# Side-chain changes in a minibinder against MobA

The target was molybdopterin-guanine dinucleotide biosynthesis protein MobA from Micrococcaceae.

Target sequence: MLCLTESATYVTQHLPAWANELLASLEIDPVEVDLETLNRIAATVDDGPSQAHLLIGFIAGYAAGLAEGGGMADFDRAHAASVRFMRKHVVGE

Starting minibinder: MKKIANKLYAIADRIAKKSSEIDSYIVRLLFSMDKGRLKKVKKYVKKLEKLAPKDKELMSVLKELKKYIKEHPEEFNENN

Predicted starting complex, target first:
């Protein structure tokens, strides 16, 4: 049993601040994400991408899915707009 | 609503190379429209009118959106 399990145990239900800020910037309500389970699945299947890669992919997919599901755009158009937004706010471009 | 959103996505695609700031506010507007967040929609419309008053296509679509809001108040949440 590891002495320092705080990060693995305590963050299963709460996204990091930068992820919540990105969702808020996209006008997406806060969501609960089972990060611990997603990380374990990723680690089991492919020795997995980092948590940041999982969350960036999740946010991009969720944003495009909301827009497509609401009939606002097809996936390709919504995805491109969301990714441009995310790049600007994360990378600064 | 769908037709207005389609126009805004097309405008955002056109503008993306010229102004990432205007593009970003169009995207914020689009997601606020999808959620029916009236206060946010009004906020982003006003911001875009300040940022790009000379873009006649965008101004026309924003006017169309304002008319839509008046005609379909049931689609919007006045508390957001």

Every structure and every change in binding described here was computed, and none was measured.

## The charged contacts of the first two helices

The first candidate combined N6R and D23E, and it was predicted to bind more tightly than the starting design. On the binder's first helix, Asn6 had hydrogen-bonded to the target's Arg77. Arg6 instead reached the target loop, where it hydrogen-bonded to the Gly71 backbone, lay against Met72 and Ala73, and formed a salt bridge with Asp74. On the second helix, Glu23 kept aspartate's salt bridge to the target's Arg84 and added packing against it. Extra reach plausibly served both positions, though their contributions could not be separated. This candidate became the template, the design on which further substitutions were made.

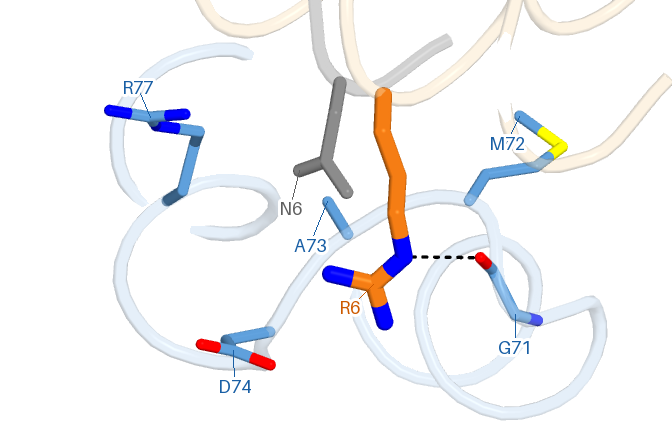
N6R is shown with the old side chain in gray, the new one in orange, and target residues Gly71, Met72, Ala73, Asp74 and Arg77 in blue. These views use one predicted model apiece and draw its polar contacts as dashes; some don't hold up in repeat predictions, and the text doesn't count them.

## The nonpolar middle of the interface

With L30M and F31Y, the next candidate ranked far worse, and no reliable bound arrangement emerged. On the binder's second helix, Leu30 had only grazed the target's Met72, whereas Phe31 had nestled among Leu26, Glu27, Ile28, Ala63 and Leu66. A tyrosine hydroxyl might have been hard to accommodate in that mostly nonpolar patch, but the methionine could also have contributed.

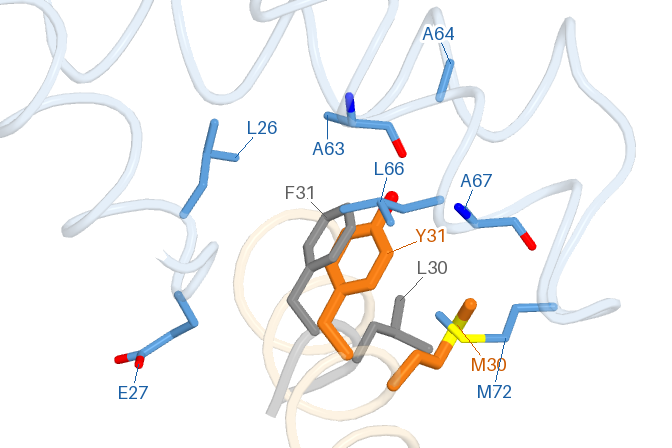
F31Y and L30M are laid over the template's pose, near target residues Leu26, Glu27, Ala63, Leu66 and Met72.

F31L alone sent computed binding sharply down, again leaving the binder's placement uncertain. Leucine is hydrophobic too, so a greasy side chain was evidently not enough. The patch probably needed the length and flat face of the phenyl ring.

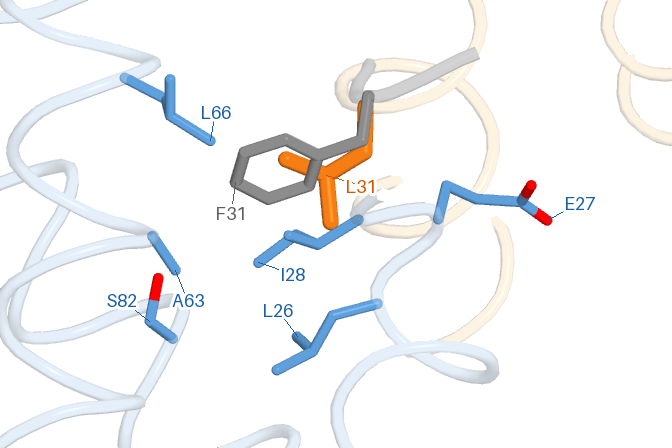
F31L is shown among target residues Leu26, Glu27, Ile28, Ala63 and Leu66.

The pair Y9H and D34V was expected to hurt badly, and the model found no convincing complex. Tyr9, on the binder's first helix, had spread across the target's Ala67, Met72, Ala73, Arg77, Ala78 and Ala81, a surface that a smaller, more polar histidine might cover poorly. Asp34, on the second helix, had rested on the target's Met72.

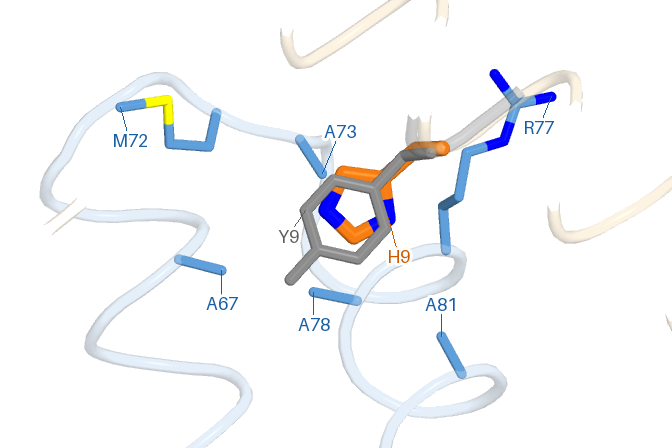
Y9H is shown beside target residues Ala67, Met72, Ala73, Arg77, Ala78 and Ala81.

On its own, D34V ranked better and became the new template. Valine touched the target's Met72 just as aspartate had, so the likely gain came from removing a charge beside a nonpolar side chain. This result also pointed to Y9H as the damaging half of the previous pair.

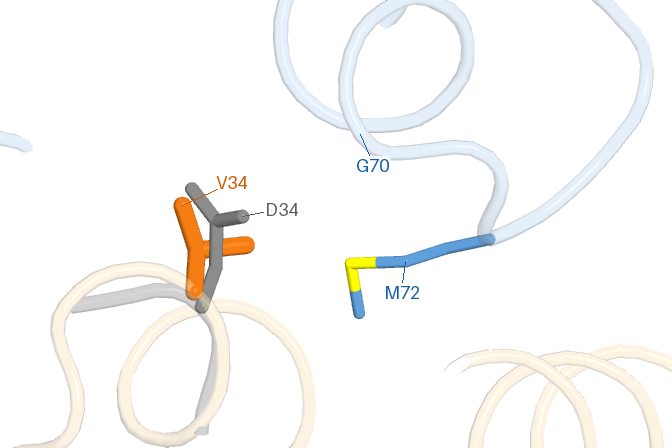
D34V is shown next to target residues Gly70 and Met72.

## Along the binder's second helix

E23G was predicted to bind more weakly. The binder's Glu23 had both packed against the target's Arg84 and paired with its charge, while glycine made no lasting contact. Elsewhere, the binder's Val27 picked up the target's Ala81, and Phe31 let go of Leu26. The lost salt bridge was the simplest explanation, although glycine may also have loosened the helix.

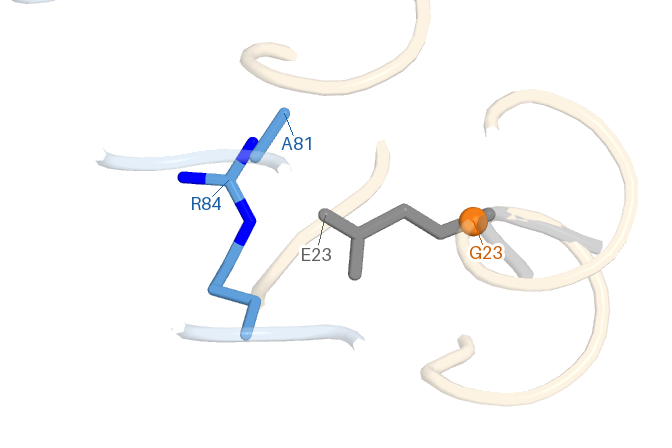
E23G is shown facing target residues Ala81 and Arg84.

A candidate carrying R6Q, S20P, V27I and I69L also ranked worse. The binder's Gln6 kept the hydrogen bond to the target's Gly71 backbone and the contact with Met72, but no longer reached Ala73. Pro20 still lay against the target's Lys88, yet lacked serine's hydrogen bonds to Lys88 and Glu93. Ile27 met the target's Phe85 as valine had, and position 69, on the binder's fourth helix, stayed clear of the target. The lost contacts made positions 6 and 20 the likelier causes.

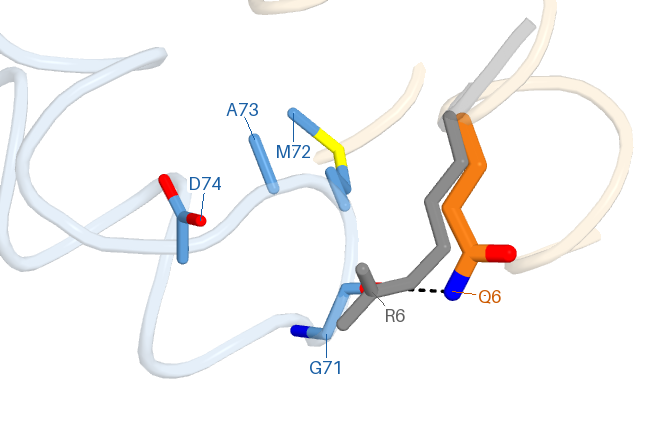
R6Q is shown by target residues Gly71, Met72, Ala73 and Asp74.

Computed binding went up with L30G, V34Q, M59Q and E78A, and all were carried into the new template. The binder's Gln34 traded valine's contact with the target's Met72 for a hydrogen bond to the Leu66 backbone. Like valine it was uncharged, but it offered a donor as well.

Gly30 only brushed the target's Met72, where leucine had by then been packing, and the binder's Phe31 gained contacts with Met72 and Ala67. Removing the leucine may have let the ring settle closer. The binder's Lys2 lost its packing against Gly71, while position 59 on the fourth helix and position 78 in the tail made no steady target contact. No single substitution could be credited.

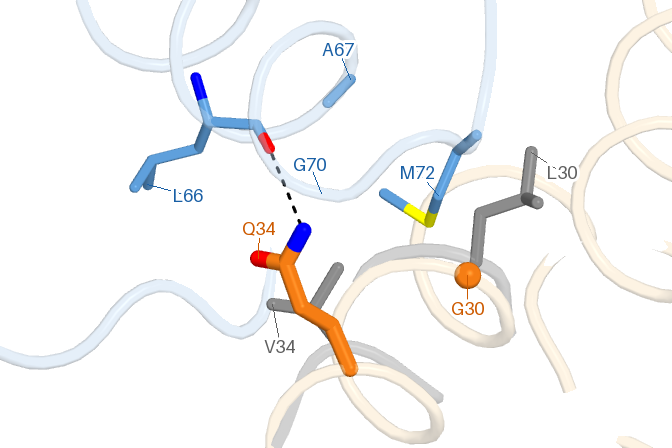
V34Q and L30G are shown with target residues Leu66, Ala67, Gly70 and Met72.

## Phe31 and its neighbours

Y9H, E21D, F31N and K35T together ranked far worse, with no dependable docking. The binder's Glu21 and Lys35 had been marginal, skimming the target's Lys88 and Asp29, respectively. Tyr9 and Phe31 had covered broad, largely nonpolar surfaces, so making both smaller and more polar was the probable cause.

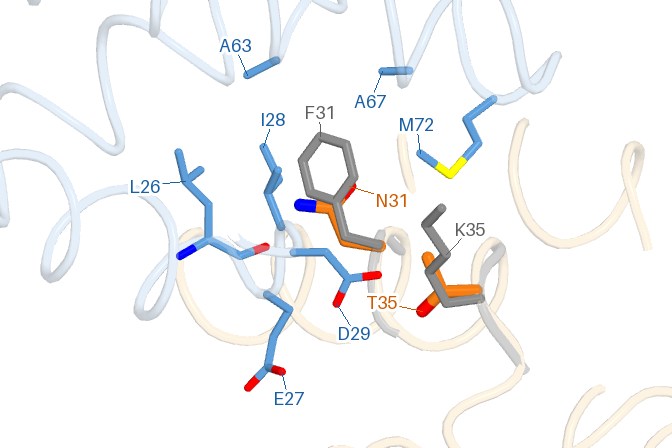
F31N and K35T are laid over the template's pose, near target residues Leu26, Glu27, Ile28, Asp29, Ala63 and Met72.

Made on the current template, F31L was predicted to bind far more weakly. This time the contacts could be compared. Phenylalanine had touched the target's Leu26, Glu27, Ile28, Ala63, Leu66, Ala67 and Met72, whereas leucine held only Leu26. The ring appeared to span a gap between the target's loop and helix that leucine could not.

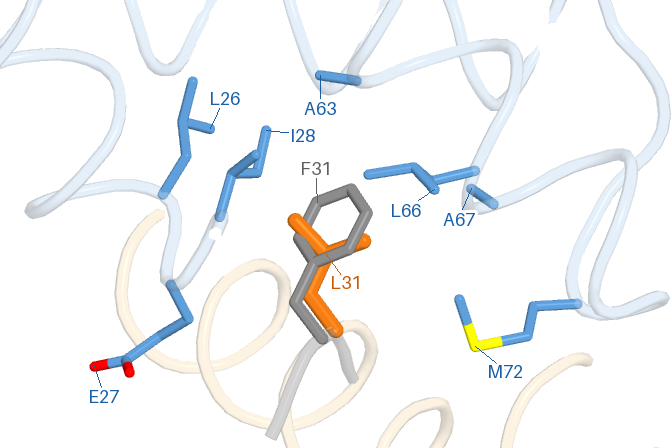
F31L is shown with target residues Leu26, Glu27, Ile28, Ala63, Leu66, Ala67 and Met72.

G30M ranked worse. Methionine made no more than glycine's glancing contact with the target's Met72, and the binder's Phe31 lost its packing on Leu66. Glycine usually destabilizes a helix, but here bulk at position 30 seemed to disturb the neighbouring ring without offering anything in return.

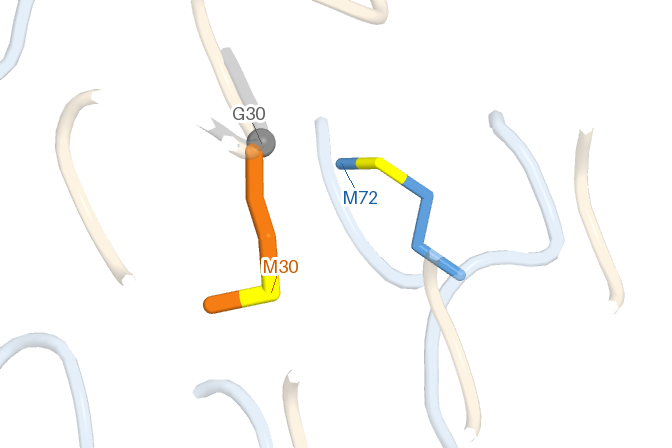
G30M is shown next to the target's Met72.

For E21K with F31W, computed binding fell steeply and no trustworthy complex formed. Tryptophan may have been too large for the space that the binder's Phe31 filled. Lys21 also put a positive charge near the target's Lys88, so the blame could not be assigned cleanly.

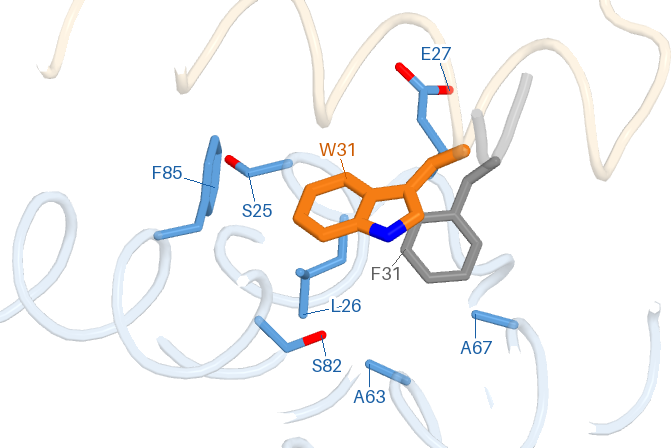
F31W is shown among target residues Ser25, Leu26, Glu27, Ala63, Ala67 and Phe85.

## The flanks of the interface

The combination of K2N, A5V, D13S and V27I ranked far worse, leaving the binding mode unresolved. On the binder, Lys2 had skimmed the target's Gly70 and Gly71, Ala5 had sat against Met72, and Val27 against Phe85. Asp13 had formed salt bridges with the target's Arg77 and Arg84, which neutral serine could not replace. That loss was a plausible cause, as was crowding from the larger side chains at positions 5 and 27.

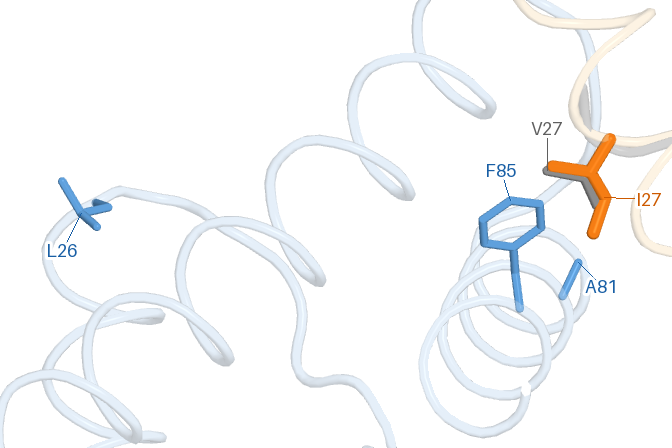
V27I is shown near target residues Leu26, Ala81 and Phe85.

R28E by itself was expected to hurt greatly, and it too yielded no credible placement. Arg28, on the binder's second helix, had hydrogen-bonded to the target's Ser25 backbone and lain along Glu27 and Phe85. Glutamate could not donate that bond, and its negative charge was probably unwelcome near the target's Glu27.

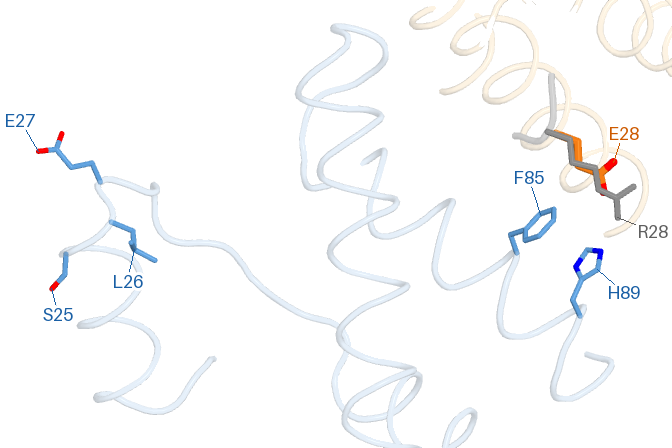
R28E is shown with target residues Ser25, Leu26, Glu27, Phe85 and His89.

The candidate with K2R, Y9A, E21K and R37K was predicted to bind much more weakly. Binder positions 2 and 21 remained peripheral. In the loop after the second helix, Lys37 preserved arginine's hydrogen bond to the target's Glu27 backbone and its salt bridges with Glu27 and Asp29. Ala9, however, merely grazed the target's Met72, Ala73 and Arg77, and no longer reached Ala67 or Ala81. The binder's Ser24 also came away from Lys88. Losing the tyrosine ring was the leading explanation, in keeping with the Y9H candidates.

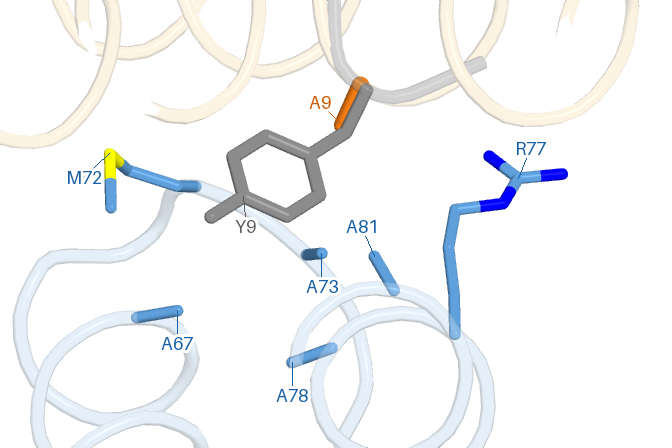
Y9A is shown against target residues Ala67, Met72, Ala73, Arg77, Ala78 and Ala81.

E21P ranked far worse, although the binder's Glu21 had hardly met the target's Lys88 and proline made no steady contact. The changes showed up in its neighbours. Ser20 lost its hydrogen bond to Lys88 and Ser24 lost its packing there, while Glu23 gained a salt bridge to that lysine. Proline may have reshaped the start of the second helix, but these contacts did not fully explain so large a drop.

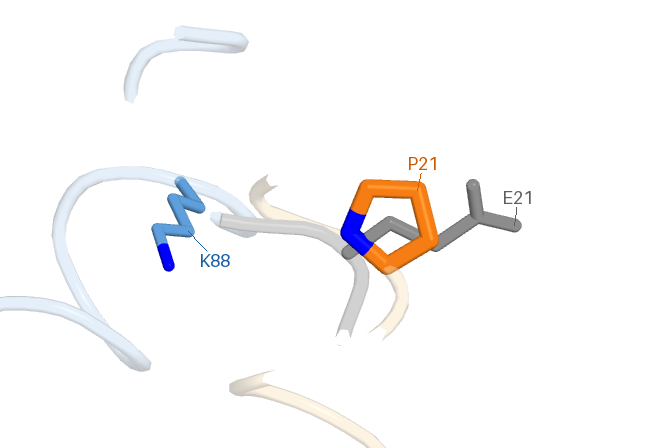
E21P is shown near the target's Lys88.

## What the target wants from a binder

The best design was the template carrying N6R, D23E, L30G, D34Q, M59Q and E78A. It ranked far better than the start, and its interface was predicted with confidence.

Final sequence: MKKIARKLYAIADRIAKKSSEIESYIVRLGFSMQKGRLKKVKKYVKKLEKLAPKDKELQSVLKELKKYIKEHPEEFNANN

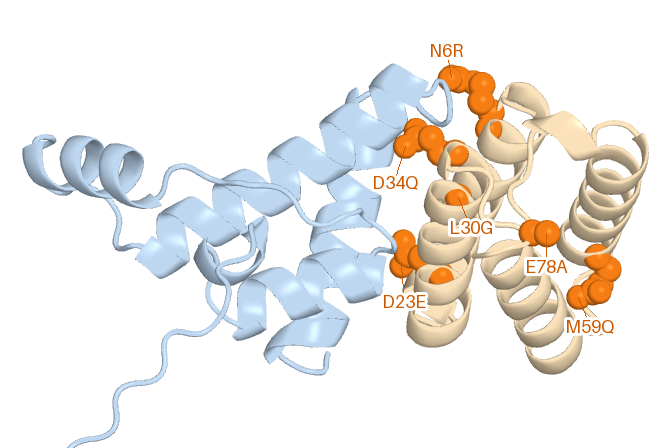
The whole final complex is shown with the target in pale blue, the binder in pale orange, and side chains that differ from the start as orange spheres.

The predictions favored two aromatic anchors on the binder: phenylalanine at position 31, between the target's Leu26, Ala63, Leu66 and Met72, and tyrosine at position 9, across Met72, Arg77 and Ala81. Beside Phe31, they preferred glycine to methionine at position 30 and an uncharged residue at position 34.

Around that core, they favored complementary charges. Acidic binder residues at 13 and 23 faced the target's Arg77 and Arg84, Arg6 reached the loop at Asp74, and Arg28, Arg37 and Lys40 lined the acidic stretch around Glu27 and Asp29. The binder's Ser20 and Ser24 held the target's Lys88.

The clearest things to avoid were leucine at binder position 31, a charge reversal at 28, glycine at 23 and proline at 21. Every other replacement of either aromatic anchor also ranked far worse, though always alongside other substitutions.